Student: What is the target, and where does the binder sit?

Tutor: It is a lysozyme from Gammaproteobacteria, possibly just one domain. The binder, a nanobody, covers a mostly helical surface where hydrophobic and charged side chains mix. All structures and binding outcomes here are predictions, with no affinity measurements behind them.

Student: Here are the sequences, each numbered sequentially, without an antibody scheme.

Target: IERKKYSDEEIAQRWVNDIKVAEKCVNDWANGKNLPQGAFEAAVSITFNVGCSKLKYSTLFKHAKNGDIQAMCDQFPRWKYANGKVLRGLEIRRQKERELCLADLHKS

Starting binder: QVQLVESGGGSVQAGGSLRLSCAASGKTSGIFRFGWFRQAPGKEREGVAALKLVGSRTYYADSVKGRFTVSLDNAKNTVYLQMNSLKPEDTALYYCAAGDILSGGGNPFTGYDYWGQGTQVTVSA

Backbone model:
């Protein structure tokens, strides 16, 4: 679908807009404005990667809404599948997202 | 690949202003952060200002707070550093950097993957 030629400015604009869509999703469905910064950033990162529709009713977002940040962050590794198979790139990304998600809990 | 091209450097008297630009081009879909760094002769490179796209958050070194402002023009994929009330101590080679939000570990001034060649700012007394 996105095989049309786009200028670098058009590609960049679409990419930045997709980030804002993910932000709105996290704010609307995971209480994003009340999350610690690292948790918010990680939630937006996974939502940007996976899509709002898959995450909006997830256990990950439920923990975020309840303010249980440790439980929220521990959900990231569960999102490592594409087409029923574990993808190493997703597994690595989820681990980094979990680390970012937890970053502010260790700063107390 | 991402290319970063800085412009806008030059010479200015103390108290003056300059605006630096950093145009990003190429495959930018993995870029979530921009940073401005500077290196004066004989000193280590230091972070000056940073912008995270998630939350549109900005960060500044204490030495430039209130004088410098980082911003992004989404339509042009260009990051700006507005430098006001310039001091001789701001004289340095200024670099633009870009990176993934995940590689910095939460630190706004680390983990940058792409770097420009730098633009010189010289502030005379």
């Amino acid at each position: 679908i996105e095989r049309k030629k786009y200028s670098d400015e058009e590609i960049a604009q679409r990419w930045v807009n997709d980030i804002k869509v993910a932000e709105k999703c996290v704010n609307d469905w995971a209480n994003g404005k009340n999350l610690p910064q690292g948790a918010f950033e990680a939630a937006v990162s996974i939502t940007f990667n996976v899509g709002c529709s898959k995450l909006k009713y997830s256990t990950l977002f439920k923990h975020a809404k309840n303010g249980d940040i440790q439980a929220m962050c521990d959900q990231f590794p569960r999102w490592k599948y594409a087409n029923g198979k574990v993808l190493r790139g997703l597994e690595i990304r989820r681990q980094k997202e979990r680390e970012l998600c937890l970053a502010d809990l260790h700063k107390s | 690949q991402v290319q970063l091209v800085e412009s806008g450097g030059g010479s200015v008297q103390a108290g003056g202003s300059l605006r630096l630009s950093c145009a990003a081009s190429g495959k930018t879909s993995g870029i979530f952060r921009f940073g401005w760094f500077r290196q004066a002769p004989g000193k280590e490179r230091e972070g000056v200002a940073a912008l995270k796209l998630v939350g549109s958050r900005t960060y500044y070194a204490d030495s430039v707070k209130g004088r410098f402002t980082v911003s992004l023009d989404n339509a042009k994929n260009t990051v700006y550093l507005q430098m006001n009330s310039l001091k001789p101590e701001d004289t340095a080679l200024y670099y633009c950097a870009a990176g993934d939000i995940l590689s910095g570990g939460g630190n706004p001034f680390t983990g940058y993957d792409y770097w420009g060649q730098g633009t010189q700012v010289t502030v005379s007394a």

Each trial changes the parent, the best binder so far. What about serine 29 to methionine with tyrosine 59 to threonine?

Tutor: Predicted binding is about unchanged. In CDR1, Met29 trades a backbone hydrogen bond to the target's Trp15 for packing against Trp15 and Phe48. In CDR2, Thr59 loses the hydrogen bond to target Gln37.

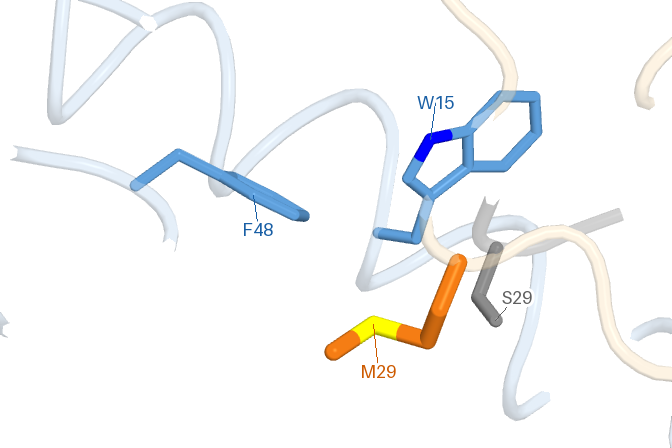
Serine 29 to methionine beside Trp15 and Phe48, with old side chains gray, new ones orange and target residues blue. Only one of the repeated predictions is pictured each time, with dashes for its possible hydrogen bonds; only those that persist from model to model count as bonds in the text.

Student: Threonine 28 to phenylalanine and arginine 57 to lysine?

Tutor: The calculation has no preference. Phe28 adds target Ala12 to its Trp15 contact and Lys57 still touches Gln37, but the binder's Ser29 and Tyr59 lose their hydrogen bonds.

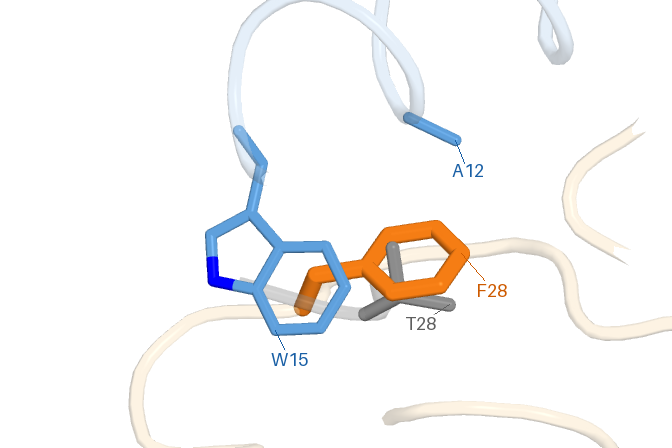
Threonine 28 to phenylalanine near Ala12 and Trp15.

Student: Isoleucine 31 to glutamate and tyrosine 59 to glycine?

Tutor: This is predicted to bind worse. Glu31 leaves target Trp15 for Ser45, Phe48 and a salt bridge with Arg93, while Gly59 loses Gln37. The new charge pair apparently cannot offset the losses.

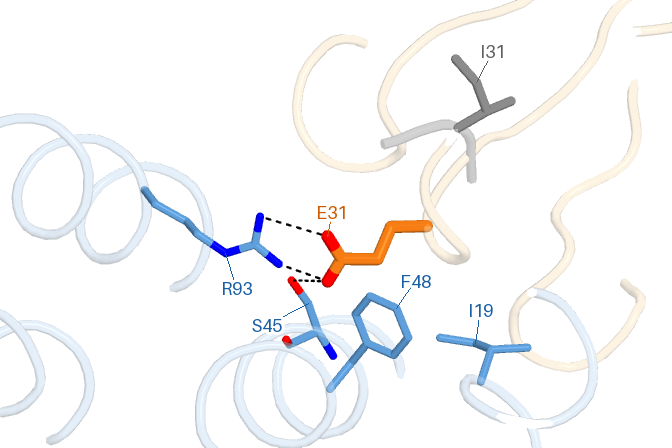
Isoleucine 31 to glutamate near Phe48 and Arg93, the old binder overlaid on the new pose.

Student: Glycine 26 to tyrosine and tyrosine 59 to aspartate?

Tutor: Expected binding stays level. Tyr26 only grazes target Asp8, and Asp59 loses Gln37. That hydrogen bond again seems dispensable.

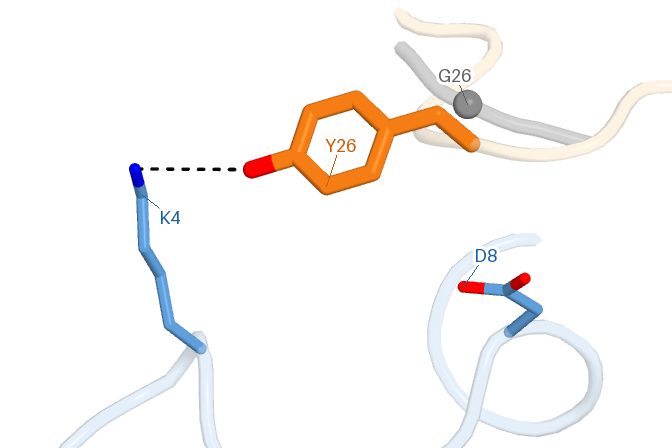
Glycine 26 to tyrosine near Lys4 and Asp8.

Student: Valine 54 to threonine and serine 56 to alanine?

Tutor: The calculation disfavors them. Val54 sits against target Phe40, Glu41 and Val44; Thr54 retains only Val44, and Ala56 loses a faint Lys20 contact. Threonine has valine's shape, but its hydroxyl probably suits this greasy spot poorly.

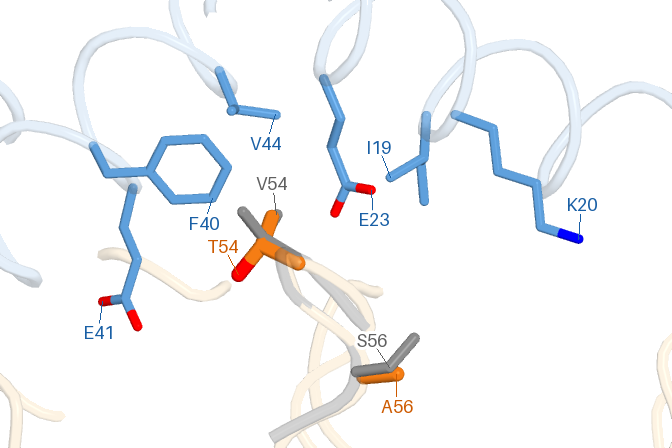
Valine 54 to threonine and serine 56 to alanine near Lys20, Phe40, Glu41 and Val44.

Student: Isoleucine 31 to leucine, valine 54 to isoleucine and glycine 104 to tyrosine?

Tutor: Predicted binding is similar. Hydrophobic Ile54 keeps valine's partners, Leu31 loosens its contact with target Trp15, and Tyr104 in CDR3 reaches Glu99.

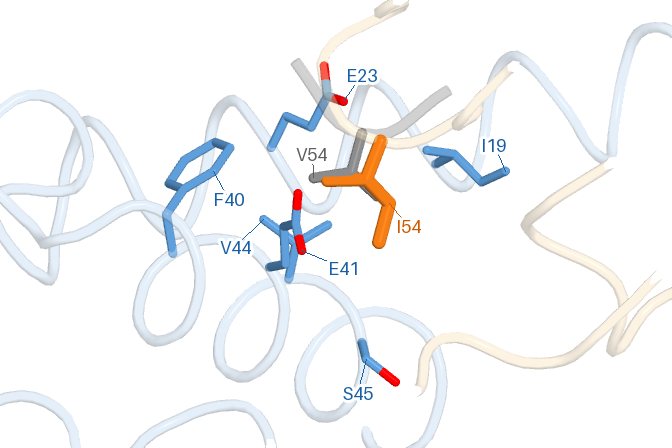
Valine 54 to isoleucine beside Phe40, Glu41 and Val44.

Student: Valine 54 to threonine with arginine 57 to glutamate?

Tutor: Expect a much weaker binder. No reliable pose emerges, so contacts cannot explain it. Glu57 replaces a positive neighbor of target Gln37 and might repel nearby Glu41.

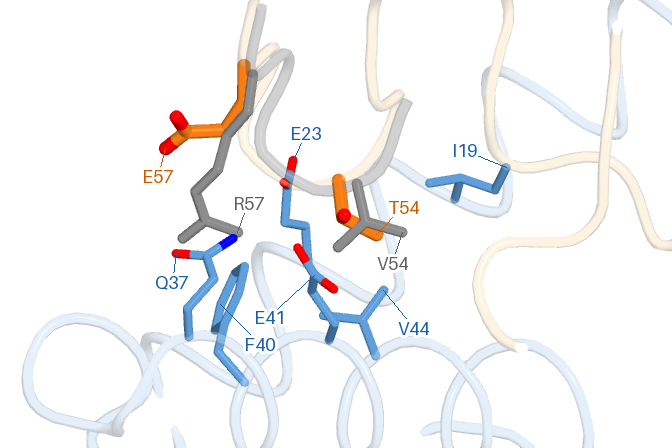
Valine 54 to threonine and arginine 57 to glutamate near Gln37, Glu41 and Val44.

Student: Lysine 52 to asparagine, valine 54 to alanine and tyrosine 59 to leucine?

Tutor: They are predicted to bind worse. Lysine's salt bridge to target Glu41 becomes a hydrogen bond, small Ala54 reaches only Val44, and Leu59 loses Gln37. Any of these could contribute.

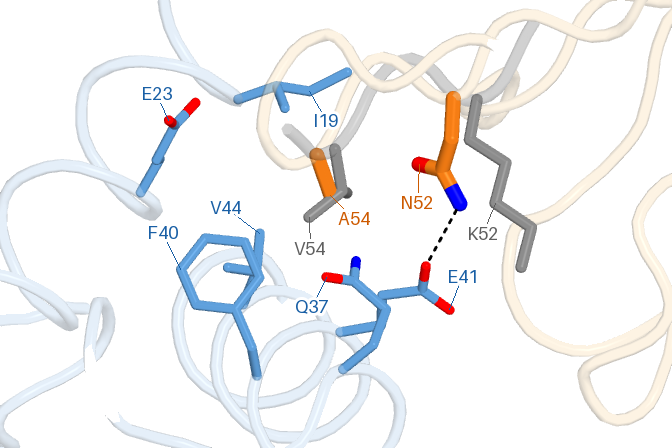
Lysine 52 to asparagine and valine 54 to alanine near Glu41 and Val44.

Student: Leucine 53 to arginine and glycine 55 to histidine?

Tutor: The calculation strongly disfavors this, leaving the pose uncertain. In the parent, Leu53 rests against target Trp15 and Ile19, and Gly55's backbone bonds to Glu23. Charge or bulk may fit badly there.

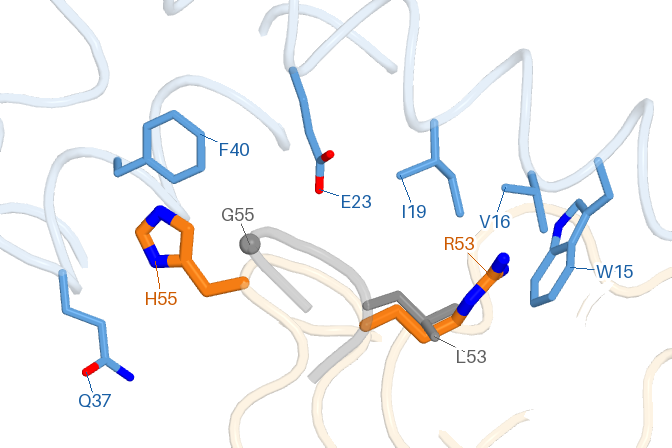
Leucine 53 to arginine and glycine 55 to histidine near Trp15, Ile19 and Glu23.

Student: Leucine 53 to lysine and tyrosine 59 to glutamine?

Tutor: A weaker binder is expected. Lys53 abandons target Trp15 and Ile19 and merely brushes Glu23; Gln59 loses Gln37. Since other trials tolerate losing Tyr59, lost hydrophobic packing is the likelier cause.

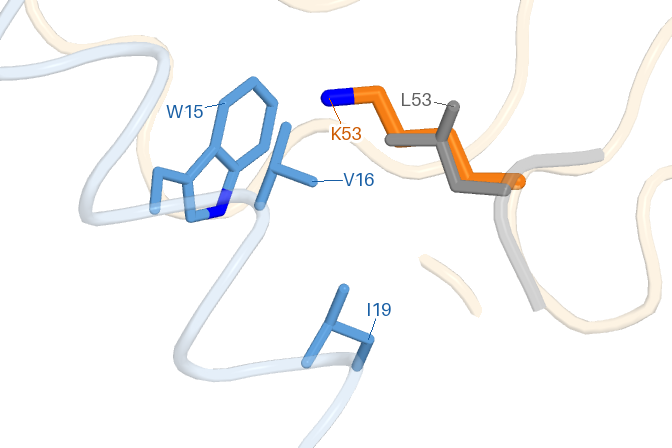
Leucine 53 to lysine near Trp15, Val16 and Ile19.

Student: Glycine 30 to aspartate, lysine 52 to arginine and glycine 55 to serine?

Tutor: These are disfavored by the calculation. Arg52 preserves the salt bridge to target Glu41, but Ser55 loses the backbone bond to Glu23, and Asp30 skims Trp15. The glycines may permit loop shapes that other residues resist.

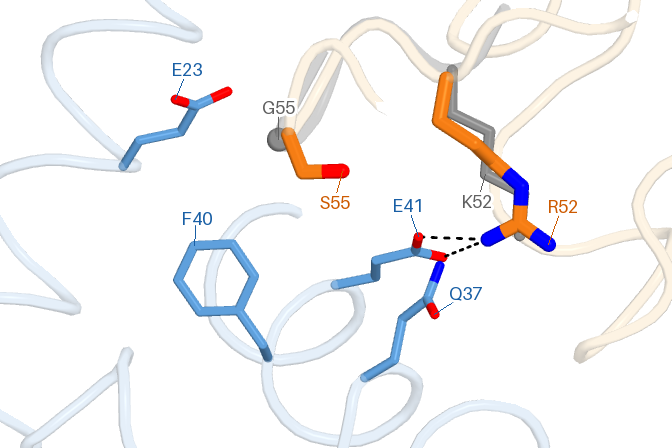
Lysine 52 to arginine and glycine 55 to serine near Glu23 and Glu41.

Student: Glycine 30 to tryptophan and lysine 52 to tyrosine?

Tutor: The pair is predicted to bind worse. Trp30 gains contact with target Arg93, but uncharged Tyr52 forfeits the Glu41 salt bridge, and the binder's Tyr59 loses its hydrogen bond.

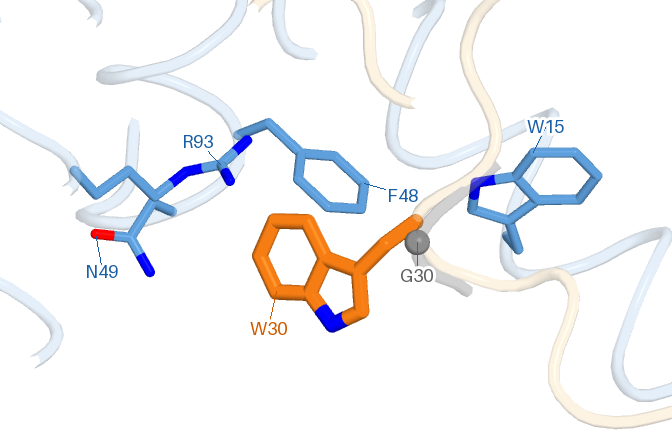
Glycine 30 to tryptophan near Trp15, Phe48 and Arg93.

Student: Glycine 30 to tryptophan with valine 54 to lysine?

Tutor: Predicted binding is far worse, with no dependable pose. Forcing a charge into valine's spot against target Phe40 and Val44 is a plausible cause, though Trp30 may contribute.

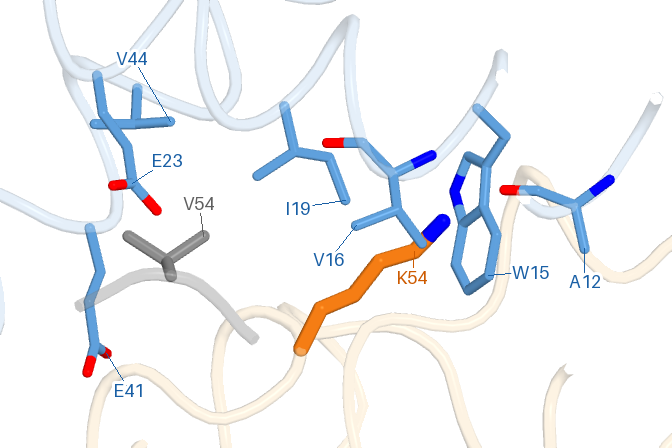
Valine 54 to lysine near Ile19, Glu41 and Val44, the variant overlaid on the parent's pose.

Student: Glycine 26 to leucine and serine 29 to tyrosine?

Tutor: This is favored by the calculation and becomes the parent. Leu26 gains contact with target Asp8. Tyr29 replaces serine's backbone bond with packing against Trp15 and Phe48 plus a hydrogen bond to Asp18. A ring tipped with a hydroxyl can serve both surfaces, as methionine cannot, though Leu26 may share the credit.

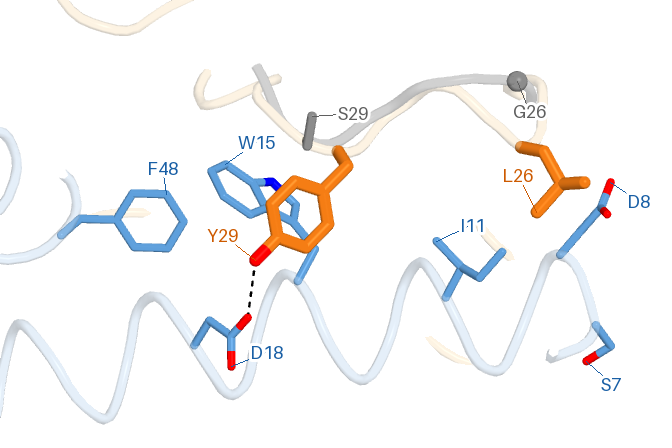
Glycine 26 to leucine and serine 29 to tyrosine near Asp8, Trp15, Asp18 and Phe48.

Student: Leucine 53 to valine and leucine 102 to tyrosine?

Tutor: They are predicted to bind better, and both carry forward. Val53 stays hydrophobic, shifting from target Ile19 to Trp15. Tyr102 keeps leucine's partners, Arg93, Lys96 and Glu97; its ring may cover those long side chains better. CDR1 contacts also shift, so the cause is uncertain.

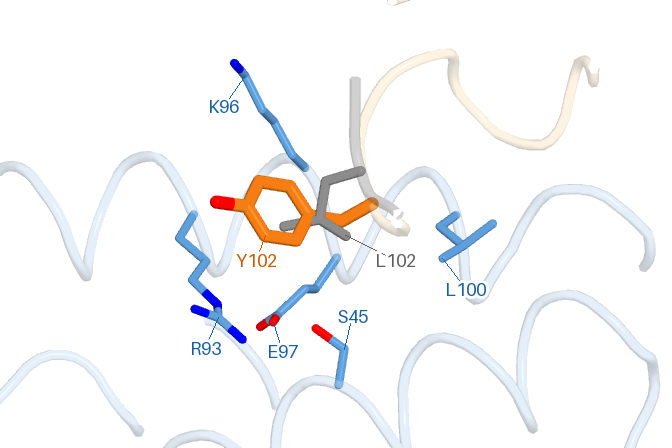
Leucine 102 to tyrosine beside Arg93, Lys96 and Glu97.

Student: Leucine 26 back to glycine, isoleucine 31 to leucine and glycine 106 to arginine?

Tutor: This is expected to be a stronger binder, and is the new parent. Gly106 hardly reaches target Leu100 and Ala103; Arg106 lies against both, hydrogen-bonds to Gln37 and forms a salt bridge with Asp104. Gly26 loses Trp15, and Leu31 gives up Ile19, Val44 and Phe48, although the binder's Phe32 picks up Ile19 and Phe48. Arginine's reach and charge probably drive the gain.

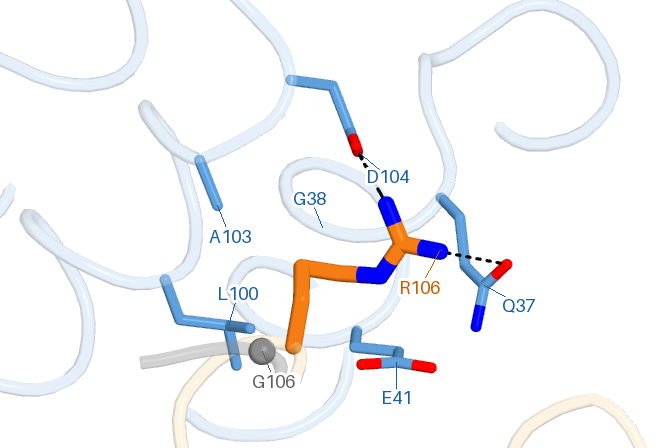
Glycine 106 to arginine near Gln37, Leu100, Ala103 and Asp104.

Student: Arginine 57 to asparagine and glycine 105 to aspartate?

Tutor: Predicted binding is much worse. Shorter Asn57 loses the hydrogen bond and packing with target Gln37. Asp105 makes no lasting contact, and neighboring Arg106 slips off target Leu100. Both changes make the binder more negative, perhaps unwelcome near target Glu41 and Asp104.

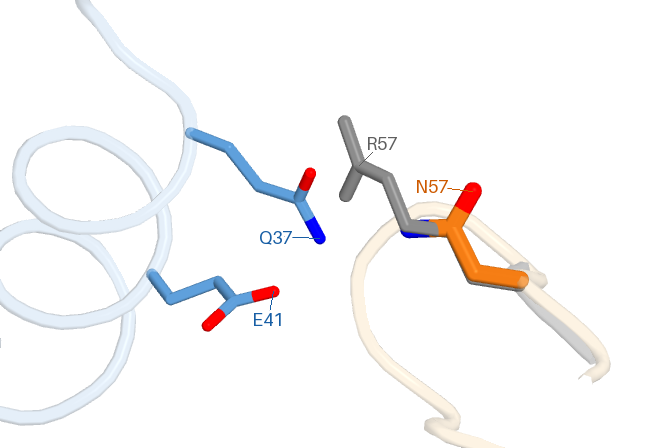
Arginine 57 to asparagine near Gln37 and Glu41.

Student: Leucine 31 to asparagine and tyrosine 59 to phenylalanine?

Tutor: The calculation disfavors them. Asn31 loses a slight touch on target Trp15, and Phe59 lacks the hydroxyl that bonds to Gln37. These modest losses do not clearly explain the outcome.

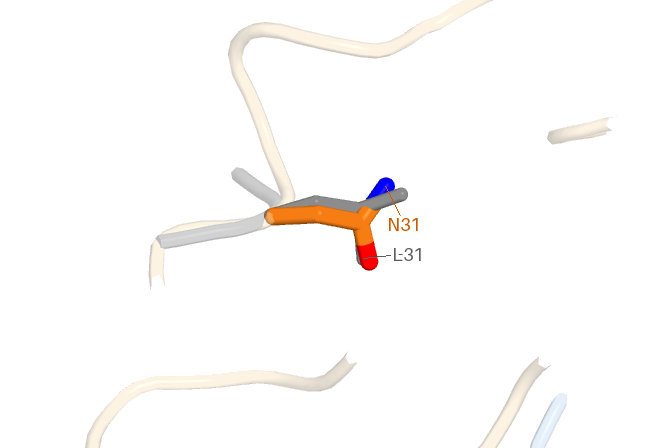
Leucine 31 to asparagine, the old binder overlaid on the new pose, with no target residue close enough to draw.

Student: Which design comes out best?

Tutor: The parent carrying Tyr29, Leu31, Val53, Tyr102 and Arg106. It is predicted to bind far better than the start, with a confidently modelled interface.

Final binder: QVQLVESGGGSVQAGGSLRLSCAASGKTYGLFRFGWFRQAPGKEREGVAALKVVGSRTYYADSVKGRFTVSLDNAKNTVYLQMNSLKPEDTALYYCAAGDIYSGGRNPFTGYDYWGQGTQVTVSA

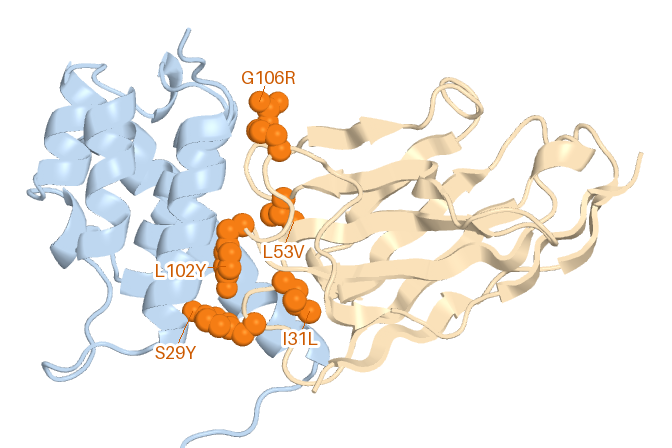
The final complex, target pale blue and binder pale orange, with side chains that differ from the start as orange spheres.

Student: So what does this target want?

Tutor: The predictions favor aromatic Tyr29 and Phe32 over the target's Trp15 and Phe48, with tyrosine's hydroxyl reaching Asp18. They favor hydrophobic residues at binder positions 31, 53 and 54, especially valine or isoleucine at 54 against target Phe40 and Val44. Around that core, they favor Lys52 for target Glu41, Gly55 for Glu23, a long positive side chain at 57 for Gln37, Tyr102 across Arg93, Lys96 and Glu97, and Arg106 for Gln37 and Asp104. Binder positions 26 and 59 look more forgiving.

They disfavor designs with polar or charged residues at 31, 53 or 54, without positive charge at 52 or 57, or with glycine 30 or 55 replaced. Because changes come in groups, each single preference remains an inference.